The starting design was a nanobody set against an XRE family transcriptional regulator from Enterobacterales.

Target: MSSDYEKKLKEIRVSEGLTQAEFADITGVNIGTIKNYESGNREVGLSVVDRVIKSRDFEKYTIWLMTGKTNEAAGQISPSLSPDGQERTSPSQTSRKTGTRRG

Starting nanobody: ELQLVESGGGLVQAGGSLTVSCAASGSVLGGMIVGWSRQAPGKERELVAEILSRGSANYADTVKGRFTISRDNAKNTLYLQMNSLKPEDTAMYYCAALGPDSRGGLARLYWGQGTQVTVSG

In silico complex, binder last:
């Protein structure tokens, strides 16, 4: 029954280089709620997830957040390390790729 | 495609109780994030109750202590029990489910048609 939403939401925030306060400001989620779900003291639900996926900066993670999968043709990526599709690995020649890959 | 059908709304006196139901078909609710919203005339839709990721419930302050959300996975049905109803609870009540769009690869917030709850007195 346990879902990974809390963990995935933290991965989104950390991958974007954001503090909890910055993430709260962008998403409209109360900072206390963020602190609580990241510490394991609170579950997330419709209001938190809906606010995050409606934020322009994070809509690209929607499918991954909800299913664990990506869809590069639709611009849907995971937060695994490089939002620009670079540098989870070699700096070489990945200029042909527009989507993000995981490392 | 997921379909949500609410039922159980009606007219009730202030202080009374009412339970509304949301039957899901076409997909399983158990994999989705679910809740109840309401919309009064001239107002924005407001989330009043939700089932959190591990199964506990969360409520808007305006209904906390009076409303109870629950889910019956065997019946693929979501419930909202409303006690101590007030005239300001008058609204169209909508079942909500957030899950992947089967066609587009993006998430979709699914709504039912709504069931009217009117609290008089």
């Amino acid at each position: 029954m346990s879902s990974d939403y809390e963990k995935k939401l933290k991965e989104i925030r950390v991958s974007e280089g954001l503090t909890q306060a910055e993430f709260a400001d962008i998403t409209g989620v109360n900072i206390g709620t963020i602190k609580n779900y990241e510490s394991g003291n609170r579950e997330v639900g419709l209001s938190v997830v809906d606010r995050v996926i409606k934020s322009r900066d994070f809509e690209k993670y929607t499918i991954w957040l909800m299913t664990g999968k990506t869809n590069e043709a639709a611009g849907q990526i995971s937060p695994s390390l490089s939002p620009d599709g670079q540098e989870r690995t070699s700096p070489s020649q990945t200029s042909r790729k527009t989507g993000t890959r995981r490392g | 495609e997921l379909q949500l059908v609410e039922s159980g709304g009606g007219l009730v006196q202030a202080g009374g109780s009412l339970t509304v139901s949301c039957a899901a078909s076409g997909s399983v609710l158990g994999g989705m994030i679910v809740g109840w919203s309401r919309q009064a005339p001239g107002k924005e839709r407001e989330l009043v109750a939700e089932i959190l990721s591990r199964g506990s419930a969360n409520y808007a302050d305006t209904v906390k202590g009076r409303f109870t959300i629950s889910r019956d996975n065997a019946k693929n049905t979501l419930y909202l029990q409303m006690n101590s109803l007030k005239p300001e609870d008058t609204a169209m009540y909508y079942c909500a489910a957030l899950g992947p769009d089967s066609r587009g690869g993006l998430a979709r917030l699914y709504w039912g048609q709504g069931t009217q709850v009117t609290v008089s007195g």

All structures and binding changes described here were computed, not observed. Numbering runs sequentially along each chain, not by an antibody scheme.

The binder's I33 (CDR1) and L98 (CDR3) rested on a largely nonpolar helical surface around target L46 and V49. CDR2 followed the adjoining target loop, E43 to G45, while framework L47 lay against target L46 and S47. Each round made swaps in the template, the best design so far.

## Round 1

E50N+R54N altered two CDR2 residues: E50 had hydrogen-bonded to target S47 and the backbone of L46, and R54 had leaned on target E43. Predicted binding was reduced. No reliable pose emerged; asparagine may have been too short to replace the glutamate, but neither swap was tested alone.

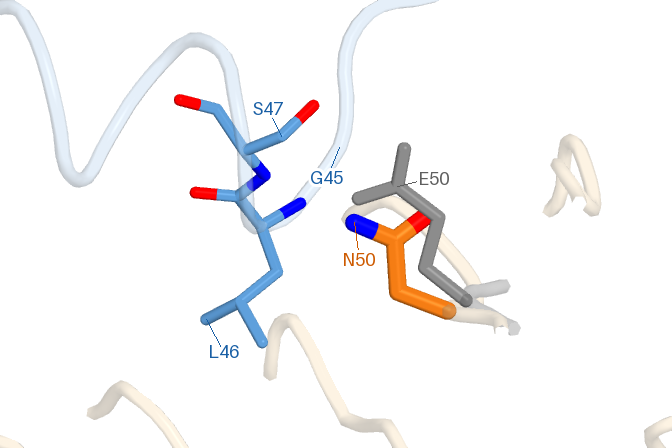
Binder E50N overlaid on the template's pose near target G45, L46 and S47, with the old side chain gray, the new orange and target residues blue. Each close-up shows one of several predicted models, with close polar atoms joined by dashes; the description keeps to bonds found in a majority of the models.

## Round 2

In G35I+L52I, the CDR1 glycine had grazed target L46, and the CDR2 leucine had covered target E43 and V44. The pair reduced predicted binding and left the placement uncertain. Crowding at the former glycine was one possible cause.

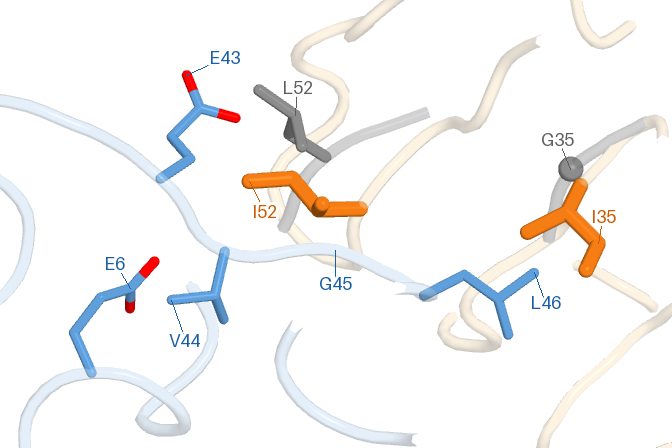
Binder G35I+L52I overlaid on the template's pose near target E43 to L46.

## Round 3

E50L alone removed the carboxylate that bonded to the backbone of target L46 and S47. Predicted binding was reduced, with no dependable pose. Backbone NH groups at the start of a helix welcome an acceptor, and leucine probably left them unsatisfied.

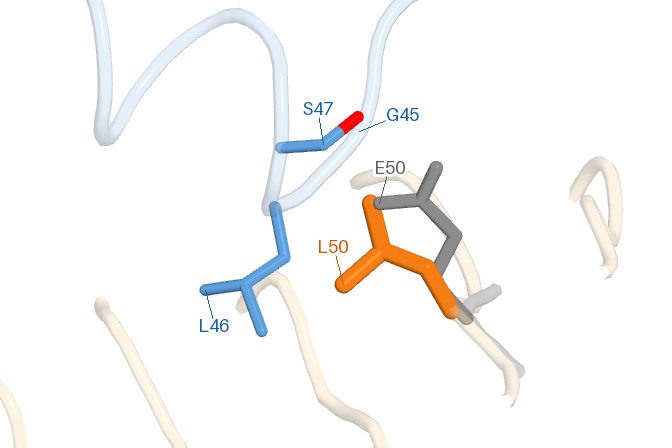
Binder E50L overlaid on the template's pose near target G45, L46 and S47.

## Round 4

L98D replaced the leucine nestled among target L46, V49, D50, I53 and M66. The result was reduced predicted binding. The model could not settle the complex, plausibly because aspartate brought charge into a greasy patch, beside the target's acidic D50.

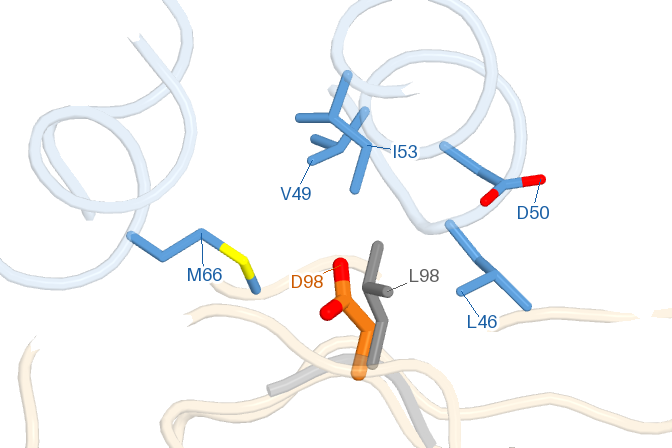
Binder L98D overlaid on the template's pose among target L46, V49, D50, I53 and M66.

## Round 5

L52G+S53A trimmed the leucine over target E43 and V44 and the serine hydrogen-bonded to target E6 and V44. Predicted binding was essentially unchanged, and the template stayed. G52 kept only faint contact, but the A53 backbone bonded to target E43 and binder E50 gained a salt bridge with target R42, perhaps offsetting the losses.

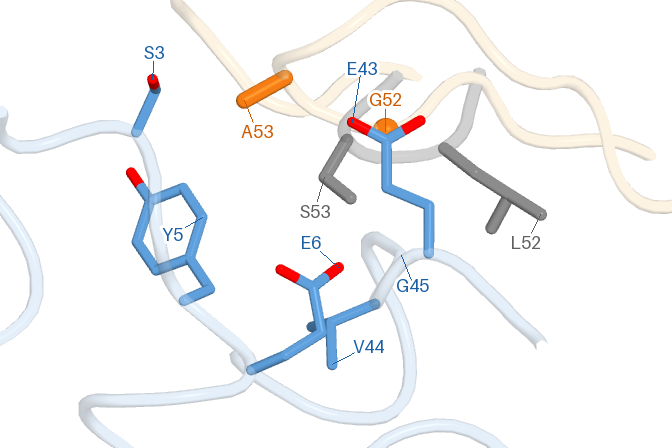
Binder L52G+S53A near target Y5, E6, E43 and V44.

## Round 6

I33K+R54N changed the isoleucine against target Y5, G45, L46 and V49, and the arginine beside target E43. Predicted binding was reduced, and no pose was trustworthy. Burying lysine's charge may have been costly, though R54N could also have contributed.

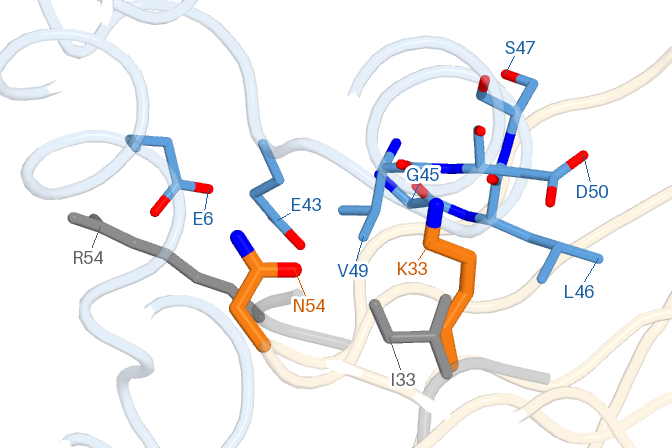
Binder I33K+R54N overlaid on the template's pose near target E43, L46 and V49.

## Round 7

I33M+S53R exchanged the same isoleucine and the serine bonded to target E6 and V44. This left predicted binding about unchanged, and neither swap was kept. M33 preserved the nonpolar contacts and reached target M66, possibly compensating for R53, which only brushed target S3 and Y5.

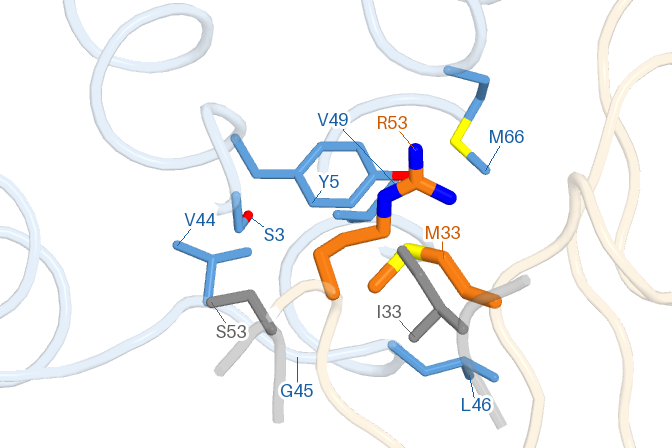
Binder I33M+S53R near target S3, Y5, L46 and M66.

## Round 8

I33V+E50D shortened two side chains that had both met target G45 and L46. Predicted binding was reduced, without a convincing pose. Since each swap conserved its chemistry, lost reach was a likely explanation.

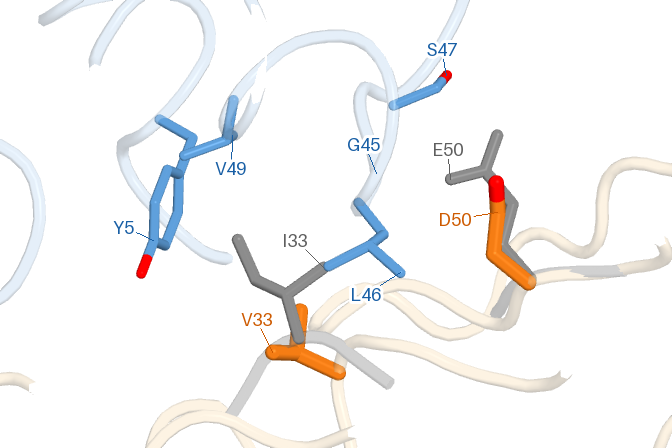
Binder I33V+E50D overlaid on the template's pose near target Y5, G45, L46 and S47.

## Round 9

R54S+G99A replaced the arginine at target E43 and a CDR3 glycine skimming target M66. With predicted binding roughly unchanged, the template stood. S54 hydrogen-bonded to target E43, perhaps balancing bonds that binder S53 lost to target E6 and V44.

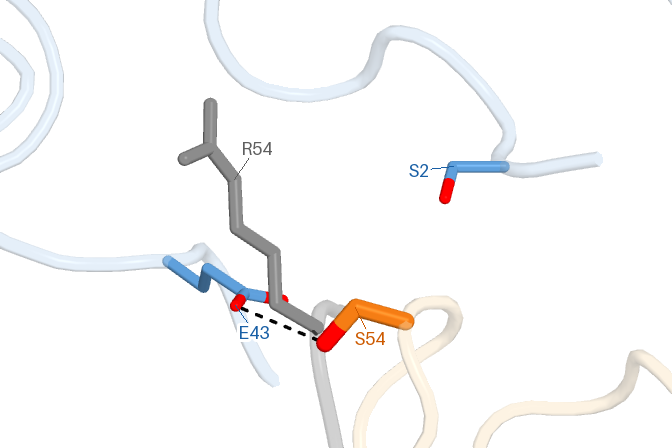
Binder R54S near target S2 and E43.

## Round 10

S53A+L98I removed the hydroxyl of the serine bonded to target E6 and V44, and reshaped the leucine in the target's L46 patch. Predicted binding improved, and the variant became the template. A53 now lay against target Y5, while I98 held target L46, V49, D50 and M66 but no longer I53. A snugger nonpolar fit may have outweighed the lost hydrogen bonds, though neither swap could be credited alone.

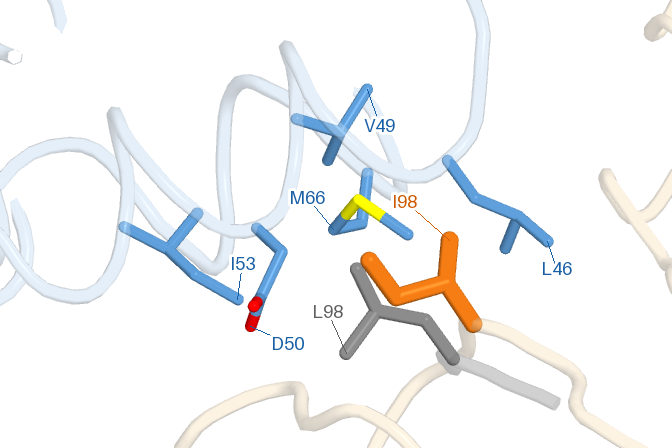
Binder L98I among target L46, V49, D50, I53 and M66.

## Round 11

I98Y put an aromatic ring where isoleucine had met target L46, V49, D50 and M66. Predicted binding was sharply reduced. The pose became unreliable, suggesting that tyrosine was too bulky or too polar for this site.

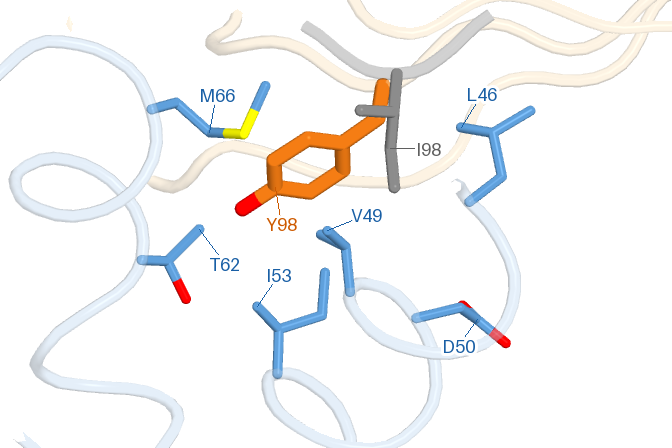
Binder I98Y near target L46, V49, D50 and M66.

## Round 12

I33F+L52R enlarged the isoleucine touching target Y5, G45 and L46 and the leucine on target E43. Together they greatly reduced predicted binding, and no firm placement was found. Arginine might have suited the glutamate, so crowding by the rigid ring was a plausible but unisolated cause.

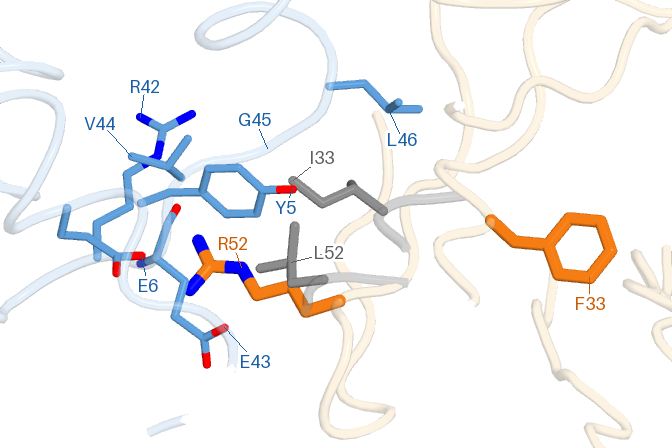
Binder I33F+L52R overlaid on the template's pose near target Y5, E43 and L46.

## Round 13

I33M+I98L varied both isoleucines flanking target L46. Predicted binding was effectively unchanged, so the template was retained. M33 added contact with target V49, and L98 kept the partners of I98. Both sites apparently accepted similarly sized nonpolar side chains.

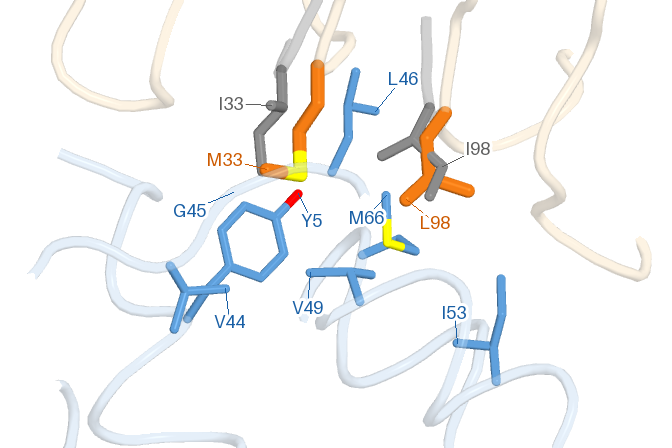
Binder I33M+I98L near target Y5, L46, V49 and M66.

## Round 14

A53L+A97I enlarged two alanines, the first against target Y5 and the second, in CDR3, just reaching target L46. A large reduction in predicted binding followed. No credible pose remained; one or both sites may have lacked room for a branched side chain, although flexible arginine had earlier been tolerated at 53.

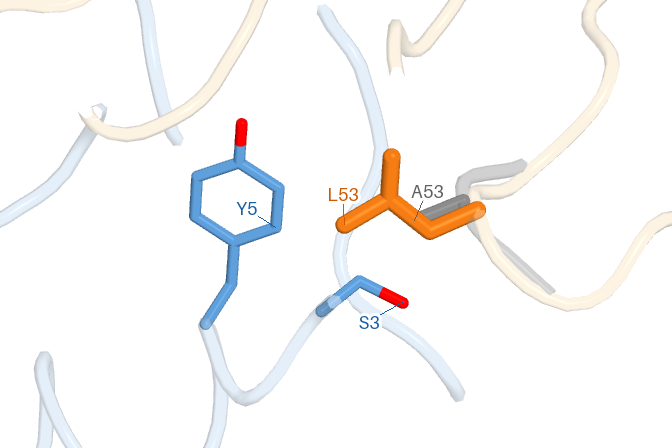
Binder A53L overlaid on the template's pose near target S3 and Y5.

## Round 15

A107G removed a CDR3 methyl group that had pressed on target M66. This improved predicted binding and was carried forward. G107 made only light contact with target T62, I63 and M66. The contacts did not explain the gain, but glycine's flexibility may have let the loop settle.

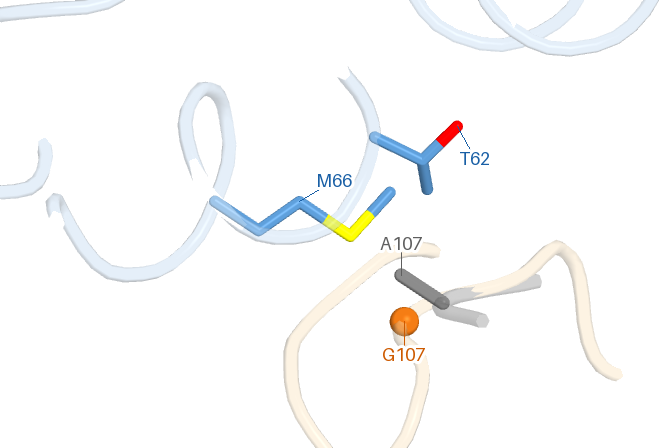
Binder A107G near target T62 and M66.

## Round 16

L52H+S56T changed two CDR2 neighbours of target E43, the leucine resting on it and the serine scarcely reaching it. Predicted binding stayed about unchanged, and the swaps were dropped. H52 kept the contact and T56 added a hydrogen bond to that glutamate, perhaps worth little in competition with water.

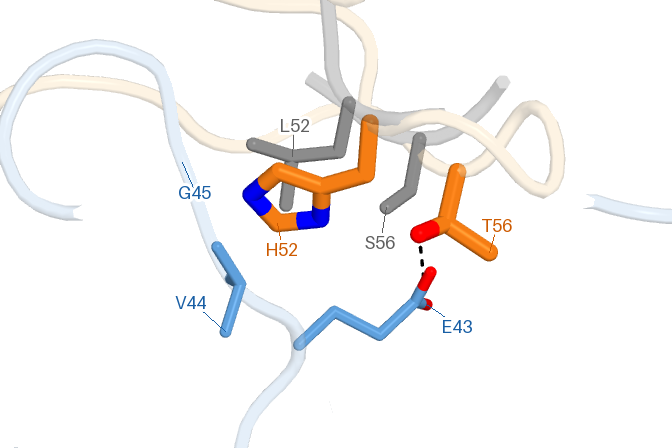
Binder L52H+S56T near target E43, V44 and G45.

## Round 17

S56R+G99A replaced the serine at the fringe of target E43 and the glycine grazing target Y5 and M66. Predicted binding was improved, giving a new template. R56 only brushed target E43, and A99 target M66, but other CDR3 contacts shifted. Binder P100 moved from target T67 to I63, L106 left target Q76, and the G104 and G105 backbones bonded to target N71 and Q76, respectively. Either this rearrangement or added positive charge near an acidic surface could have helped.

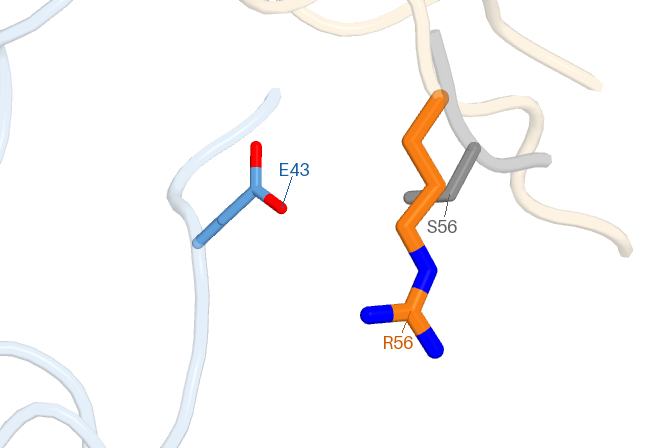
Binder S56R beside target E43.

## Round 18

R56Y exchanged the arginine lying loosely by target E43. Predicted binding was reduced. Tyrosine made fuller contact with that glutamate, yet binder R54 lost its hydrogen bond to the backbone of target S3. Charge, or leaving R54 undisturbed, seemed to matter more than packing.

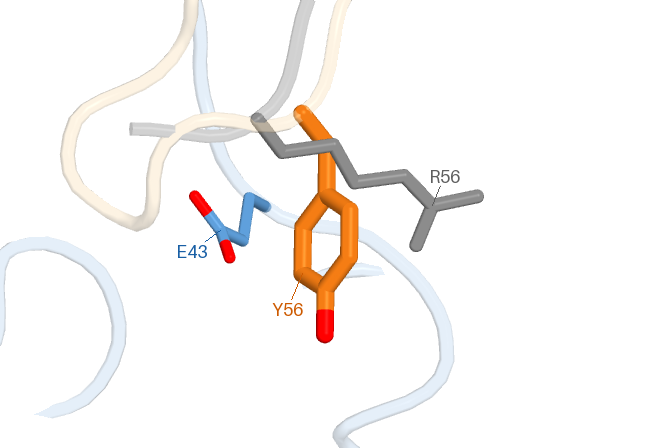
Binder R56Y beside target E43.

## Round 19

R54E+P100S changed an arginine that by now formed salt bridges with target D4, E6 and E43, and a proline seated on target I63 and M66. Predicted binding was strongly reduced, leaving the pose in doubt. Charge repulsion was a likely cause, although losing proline's packing and stiffness may have contributed.

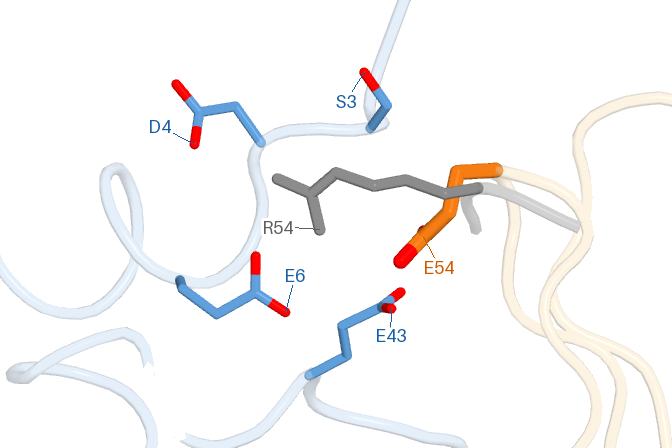
Binder R54E overlaid on the template's pose near target S3, D4, E6 and E43.

## What the predictions favored

The best design was the round 17 template, carrying S53A+S56R+L98I+G99A+A107G. Its predicted binding was greatly improved over the start, and its interface was modelled with confidence.

Final nanobody: ELQLVESGGGLVQAGGSLTVSCAASGSVLGGMIVGWSRQAPGKERELVAEILARGRANYADTVKGRFTISRDNAKNTLYLQMNSLKPEDTAMYYCAAIAPDSRGGLGRLYWGQGTQVTVSG

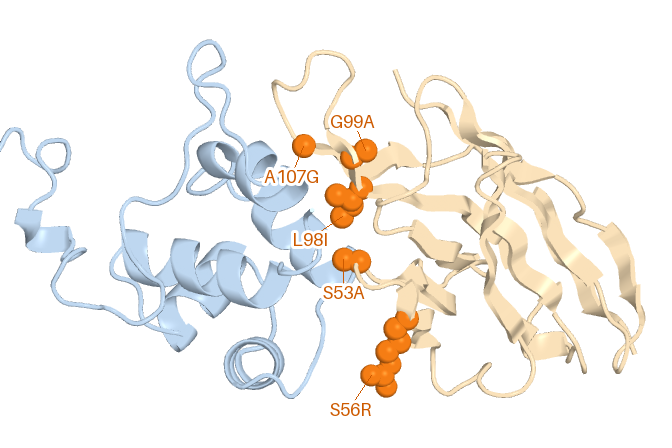
The final complex, with the target pale blue, the binder pale orange and side chains that differ from the start as orange spheres.

The predictions favored medium-sized nonpolar side chains at binder positions 33 and 98, covering the target surface formed by Y5, L46, V49 and M66. Variants with charged or aromatic residues there fared worse. Binder E50 supplied an acceptor for the backbone of target L46, and every variant that replaced it had reduced predicted binding.

Near the target's acidic D4, E6 and E43, the favored design had arginines at binder 54 and 56; an acid at 54 or tyrosine at 56 looked best avoided. It also had alanine at 53 against target Y5, proline at 100 on target I63 and M66, and glycine at 107, with the CDR3 backbone hydrogen-bonding to target T62, N71 and Q76. Overall, the model preferred a closely fitted nonpolar core without extra bulk, bordered by backbone hydrogen bonds and positive charge.